# Mutational analysis of a minibinder against an immunity protein 35 domain-containing protein

The target is an immunity protein 35 domain-containing protein from Cytophagales, possibly a single domain of it.

Target sequence: MLTQEQAQVIALTFITNLAQQANRQYVILEDKIIEKPYAWVFPFNTREYAETGNIRAMVLGTGPIVVNRQTGAALMAPPMPIQQYLAQYEAALSPNPNLSEE

Starting binder sequence: MSRKERRIVALYYRAEKSGNERLADRLADRLAKIAKKLSEEEMEELLAEAFAEAKEMAEGGLSDEEMEEEFEELLND

A model of the two together, with the target as the first chain:
């Protein structure tokens, strides 16, 4: 299983690619990192927003980077409350066969 | 979350995306005040709901003038 440090490298790589596409500078919000048994969650935003709190620098419409602790697979969560999304994410890791039937 | 707060955040997103810097500045000042009053979880919910509403505004073609009118209406309410 991945440590926070290992997962954070993956998340940094992910947001660096996003930053290049957006011509922005993104940083992980280290005081808001979430640990789950199945995933590490890395909220991020612009460096300016993280350092100054300037609302104009804040990026909307993004979600945190979720890194699978076993596989290292990374994705950006959709823009929804993170605990709600994590319930869906966890369910998808161990799909319920009864739900796939009607 | 109040409907007013959600609309303000949605308008901010739209103004930012459309490049309306003056309106975005005004909306950002209001959003900063809202953020000080909300818990982190409440703010997270507000941002998620407002993002969905902002996408609907974009699909509906809301003009800069319409955004300004709605913002002024919200402030005077």
């Amino acid at each position: 299983m991945l440590t926070q440090e290992q997962a954070q490298v993956i998340a940094l790589t992910f947001i660096t690619n996003l930053a290049q596409q957006a011509n922005r500078q993104y940083v992980i919000l280290e005081d808001k990192i979430i640990e789950k048994p199945y995933a590490w969650v890395f909220p991020f935003n612009t460096r300016e927003y993280a350092e100054t709190g300037n609302i104009r620098a804040m990026v909307l419409g993004t979600g945190p980077i979720v890194v699978n602790r076993q596989t290292g697979a990374a994705l950006m969560a959709p823009p929804m409350p993170i605990q709600q999304y994590l319930a869906q994410y966890e369910a998808a890791l161990s799909p319920n066969p009864n739900l796939s039937e009607e | 979350m109040s409907r007013k707060e959600r609309r303000i955040v949605a308008l901010y997103y739209r103004a930012e995306k459309s490049g309306n810097e003056r309106l975005a500045d005004r909306l950002a000042d209001r959003l900063a005040k809202i953020a000080k009053k909300l818990s982190e979880e409440e703010m997270e919910e507000l941002l998620a709901e407002a993002f969905a509403e902002a996408k609907e505004m974009a699909e509906g073609g809301l003009s800069d003038e319409e955004m300004e009118e709605e913002f002024e209406e919200l402030l005077n309410d």

All structures and binding effects described here are model predictions, and experiments might show something different.

## Across the binder's first three helices

The first variant, E21A+A28V+E40P, lowers predicted affinity. It removes acidic side chains from binder helices 2 and 3 and adds a branched one to helix 2. Neither it nor the starting binder can be placed reliably on the target, so contacts cannot explain the result. The starting sequence remains the working design.

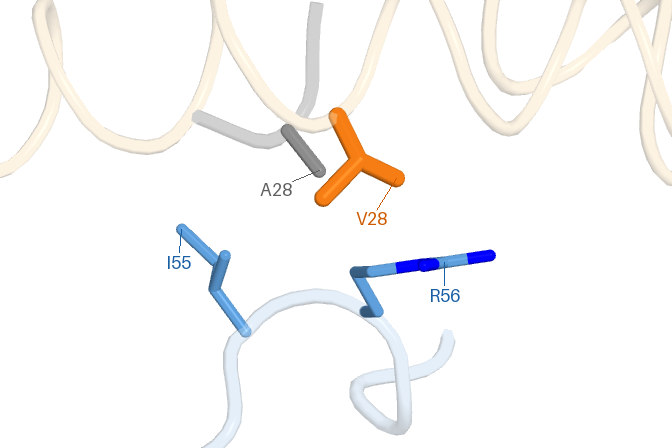
Binder mutation A28V near target I55 and R56, with the old side chain in gray, the new one in orange and target residues in blue. Dashes in these pictures mark polar contacts in a single prediction; some don't hold up in repeat predictions, and the text doesn't count them.

In a word, the prediction for E16R+L31K+F51M is worse. The variant adds positive charge to helices 1 and 2 and removes an aromatic ring from helix 3. Its placement is again uncertain, and no single mutation can be blamed.

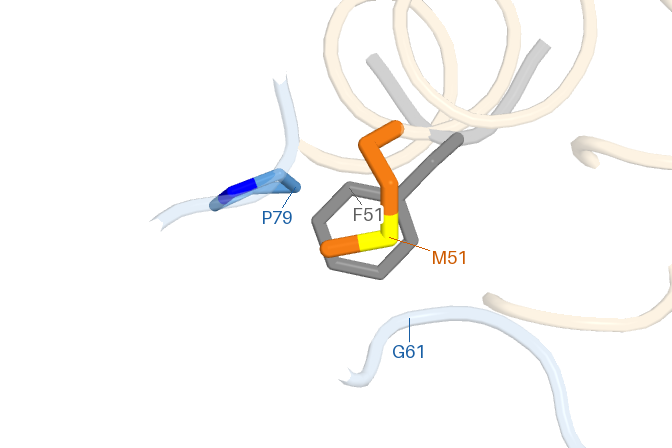
Binder mutation F51M with target G61 and P79.

Variant F51Y behaves in the model as a compromised binder. It adds only a hydroxyl group to the helix 3 ring, and without a dependable binding geometry there are no contacts to interpret.

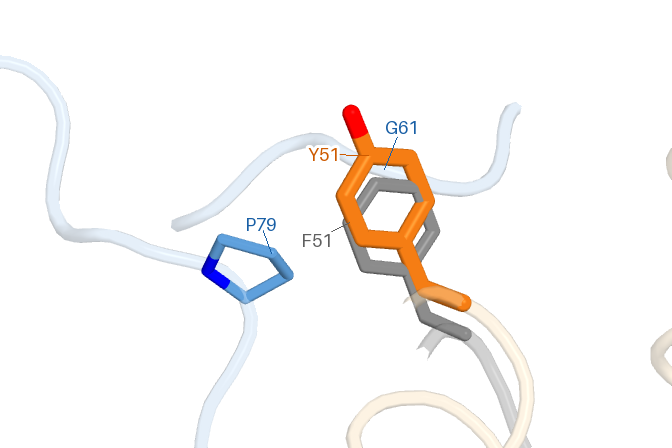
Binder mutation F51Y with target G61 and P79.

With D25W, binding is expected to decrease relative to the working design. A bulky indole replaces a small carboxylate on helix 2, and the binder still finds no well-defined position.

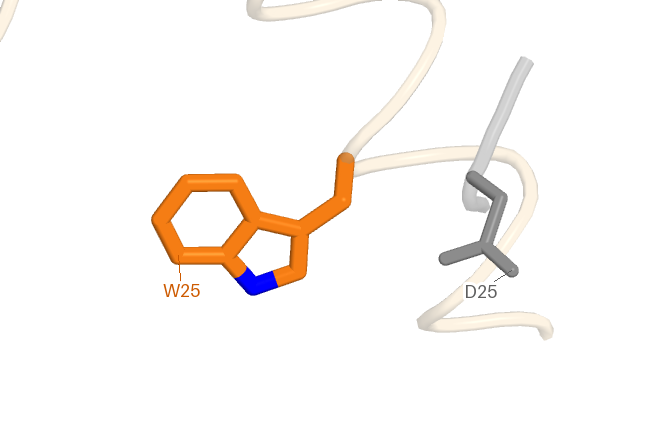
Binder mutation D25W, with the old binder superimposed on the new pose and no target residue close enough to draw.

The effect of Y13R+L31I is to lower predicted affinity. Helix 1 trades an aromatic ring for a positive charge, while helix 2 receives an isomer of leucine. The complex stays unresolved, leaving the cause open.

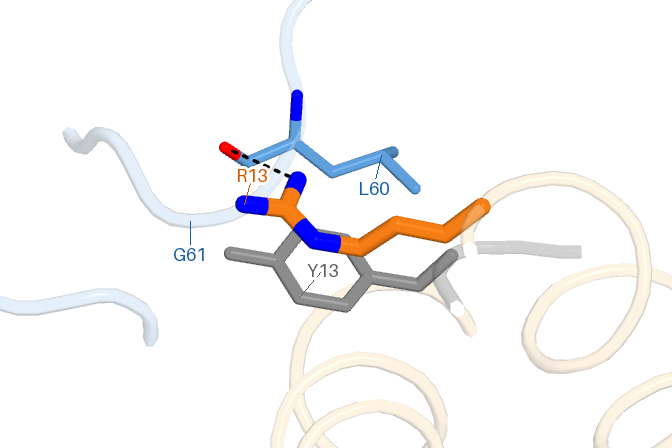
Binder mutation Y13R with target L60 and G61.

For Y13M+A48Y, the computed verdict is worse. A tyrosine leaves helix 1 and another replaces a small alanine on helix 3, again without a trustworthy arrangement of the two proteins. The working design is still the starting sequence.

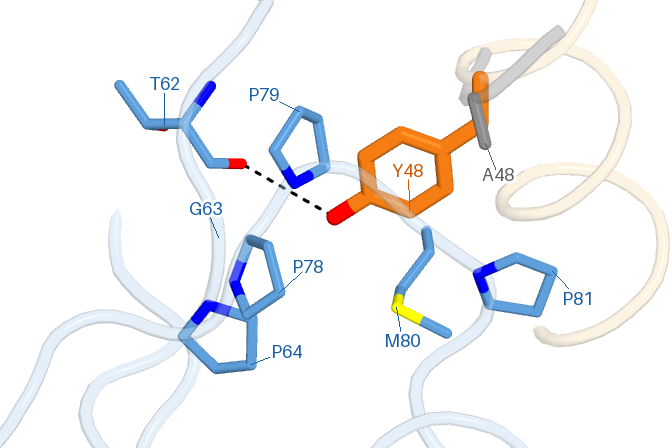
Binder mutation A48Y with target T62 to P64 and P78 to P81.

## Helix 3 and the start of helix 2

Variant E40D is modelled as an improved binder and becomes the working design. The binder now has a credible position, with D40 on helix 3 resting against K32 in a target loop. Aspartate keeps the negative charge that suits a lysine but is one methylene shorter and less flexible than glutamate, which may help to fix the geometry.

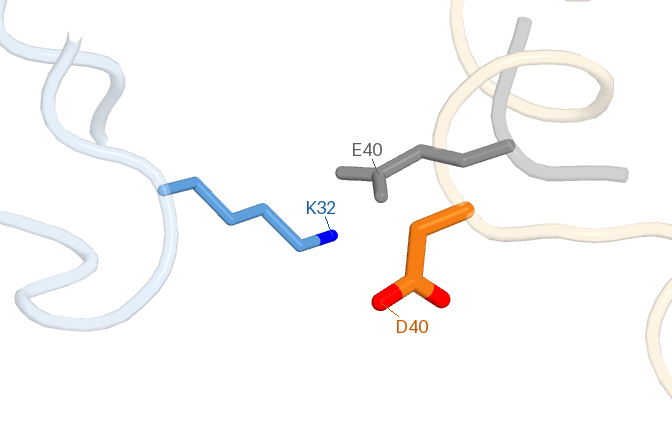
Binder mutation E40D with target K32.

Once M1S+E21D+F51Y is introduced, binding is expected to increase greatly, and all three mutations are carried forward. Binder position 1 makes no lasting contact before or after. On helix 2, D21 keeps the salt bridge that E21 makes with target R56, and on helix 3, Y51 lies against target G61 and P79 as F51 does. These unchanged contacts do not explain the gain. F51Y alone was unfavorable in the starting sequence, so either its effect depends on the background or its companions outweigh it.

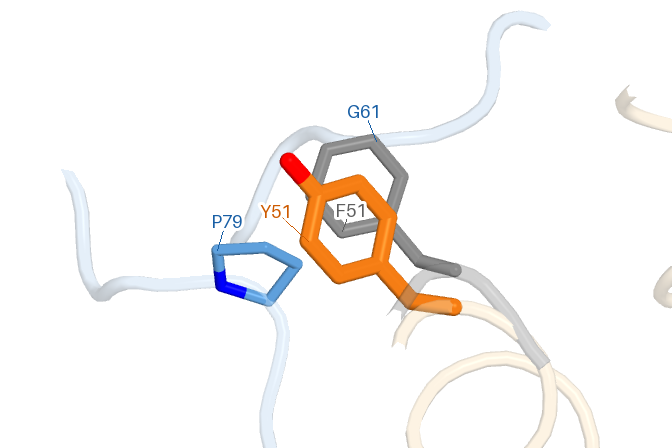
Binder mutation F51Y with target G61 and P79.

## Helix 1 and the neighboring helices

Mutation E16M lowers predicted affinity and is not kept. Binder E16, on helix 1, forms a salt bridge with target R56, whereas methionine only lies against the arginine. In this background, nonpolar contact apparently fails to make up for the lost charge pair.

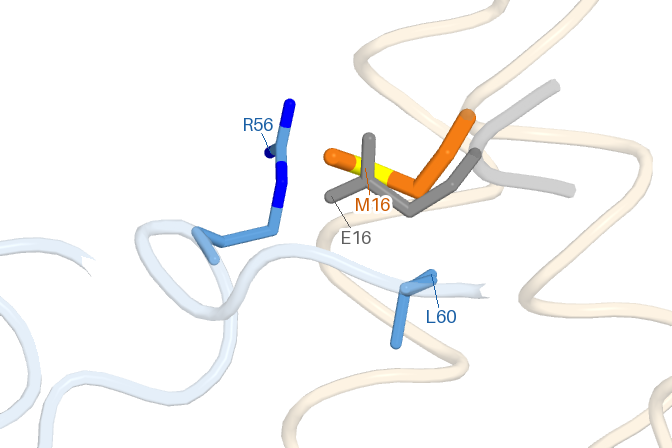
Binder mutation E16M with target R56 and L60.

The prediction for M43I is much worse, and the variant is set aside. Binder M43, on helix 3, has no persistent contact with the target, yet with isoleucine the whole placement becomes uncertain. Lost contacts at this position cannot account for that, although a β-branched side chain might disturb the helix or its fit within the binder.

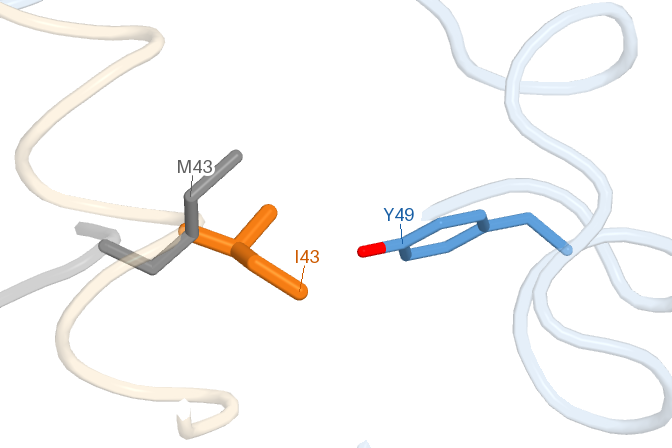
Binder mutation M43I with target Y49.

Variant Y12L+E73R behaves in the model as an improved binder and becomes the working design. Binder Y12, on helix 1, hydrogen-bonds to the backbone of target I55 and lies against I55, R56 and L60, while leucine only grazes I55 and R56. Position 73, on helix 4, makes no sustained contact with either side chain. Elsewhere, binder E16 settles against target R56 and binder Y51 reaches target L60. The smaller residue may let its neighbors seat better, but its effect cannot be separated from that of the charge reversal.

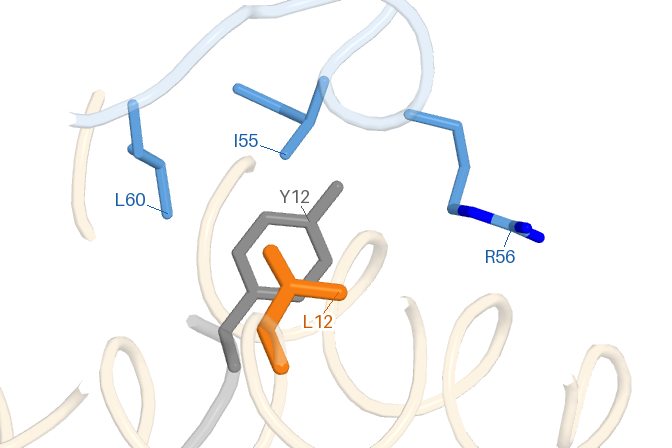
Binder mutation Y12L with target I55, R56 and L60.

With E16M+A35M, binding is expected to increase, and both mutations join the working design. Binder position 16 again gives up its salt bridge while staying against target R56. On helix 2, M35 reaches target I55, a hydrophobic partner with which A35 has no stable contact. Binder Y13 gains a hydrogen bond to the backbone of target M58. Meanwhile, binder L31 leaves target I55, and binder D40 loses its close packing with target K32 but retains a salt bridge to it. Since E16M alone was unfavorable, A35M is a plausible source of the gain, though it is not isolated and the background has also changed.

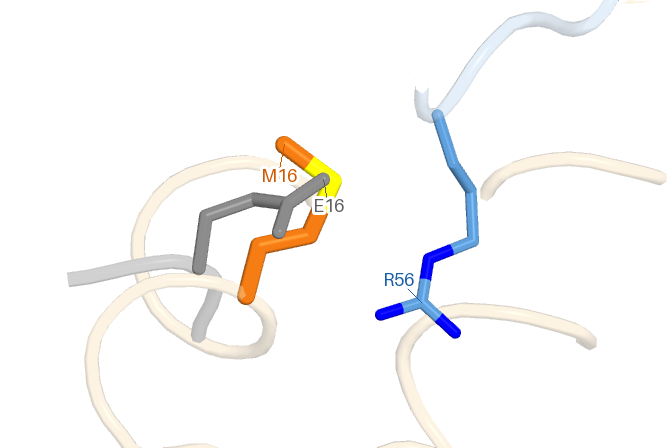
Binder mutation E16M with target R56.

## The faces of helices 2 and 3

The pair D40E+E49D lowers predicted affinity and is not kept. Both mutations lie on helix 3 and conserve charge. Binder E40 preserves the salt bridge with target K32, but the shorter D49 loses the contact that E49 makes with target P81. Binder A48 shifts from target P81 toward P79, and binder E44 stops packing against target I82, while binder L31 regains target I55. A looser fit around P81 may be responsible, although glutamate at position 40 also fared worse than aspartate earlier.

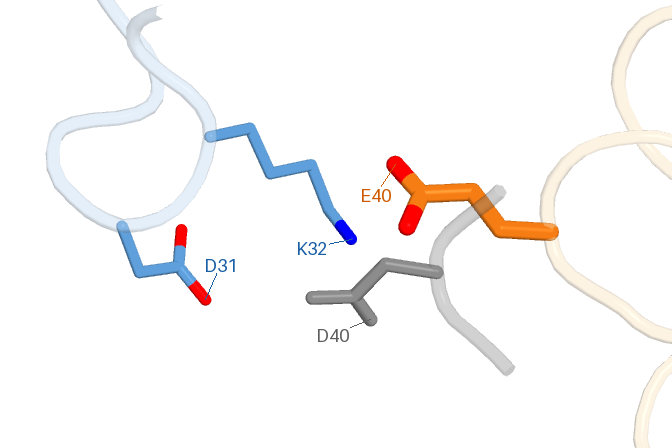
Binder mutation D40E with target D31 and K32.

For D21G+A48L, the computed verdict is much worse, so the working design stands. Binder D21 forms a salt bridge with target R56, and binder A48 fits against target M80 and P81. After mutation, no reliable complex emerges. Glycine removes the charge and may loosen helix 2, while leucine may crowd the target loop. Either could be enough.

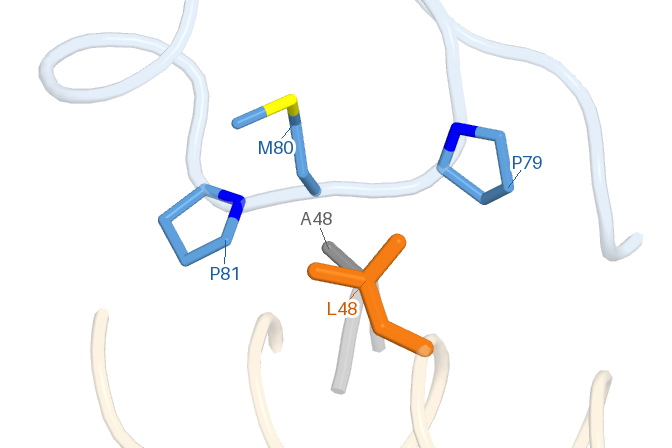
Binder mutation A48L with target P79, M80 and P81.

Variant A28P+E49N is modelled as a severely compromised binder and is discarded. In the working design, binder A28 sits against target I55 and R56, and binder E49 against target P81, but the variant cannot be positioned with confidence. Proline lacks the amide hydrogen needed in mid-helix and probably distorts helix 2. Asparagine also shortens position 49, so the blame cannot be assigned.

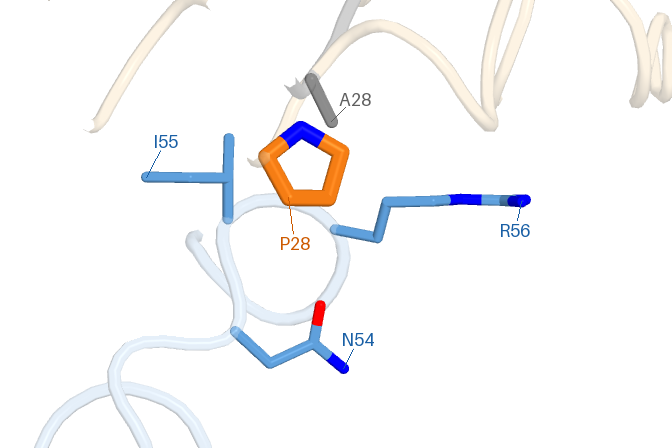
Binder mutation A28P with target N54, I55 and R56, the variant superimposed on the earlier design's pose.

Once M16N+A24L+E49L is introduced, binding is expected to decrease sharply, and the working design is unchanged. The short, polar N16 loses the contact that binder M16 makes with target R56. Binder L24, on helix 2, still touches R56, and binder L49 still touches target P81. Binder L31 regains target I55, but binder V9 and Y51 both leave target L60, and binder Y13 loses its hydrogen bond to target M58. One reading is that the larger L24 and the shorter N16 together shift the binder off this loop.

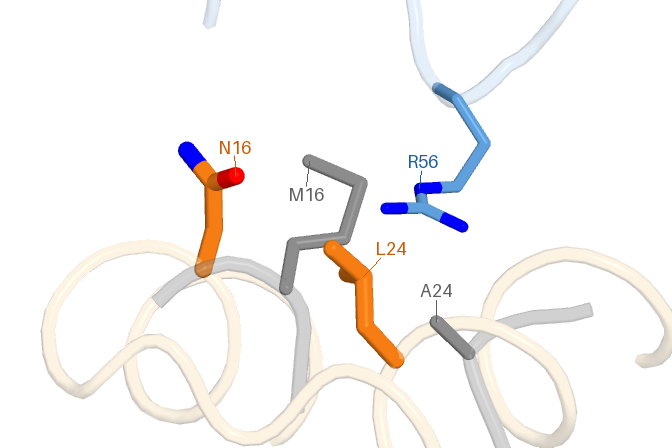
Binder mutations A24L and M16N with target R56.

## The interface as a whole

The best design carries M1S+Y12L+E16M+E21D+A35M+E40D+F51Y+E73R. It is predicted to bind far better than the starting sequence, with a confidently modelled interface.

Final binder sequence: SSRKERRIVALLYRAMKSGNDRLADRLADRLAKIMKKLSDEEMEELLAEAYAEAKEMAEGGLSDEEMEEEFERLLND

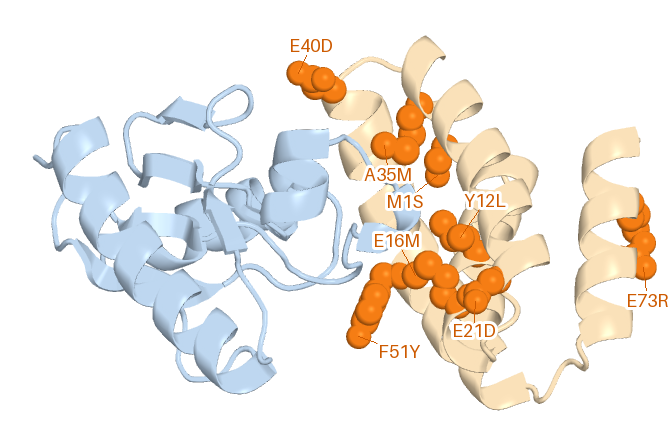
The final complex, with the target in pale blue, the binder in pale orange and side chains that differ from the start as orange spheres.

The predictions favor a binder that surrounds target R56 with acidic and nonpolar groups. Binder D21 and D25 supply the salt bridges, while M16, A24 and A28 lie along the arginine, and A28 and M35 cover the adjacent target I55. The target loop from M58 to G61 takes hydrophobic and aromatic side chains, here binder V9, Y13, L47 and Y51, with Y13 also hydrogen-bonding to its backbone.

Binder helix 3 covers target P79 to I82 with a small A48, an aromatic Y51 and the long side chains of E44 and E49, with E44 hydrogen-bonding to the backbone of I82. Opposite target K32, the predictions favor aspartate over glutamate at binder position 40.

The clearest changes to avoid in the binder are isoleucine at 43 and tryptophan at 25, each unfavorable alone, although the latter is tested only in the starting sequence. Combinations that enlarge A24, A28 or A48, put proline in a helix, remove the acid at 21 or replace E49 are also predicted to weaken binding, but their individual effects remain unresolved. E16M and F51Y show that a mutation disfavored alone can still belong to a better design in another context.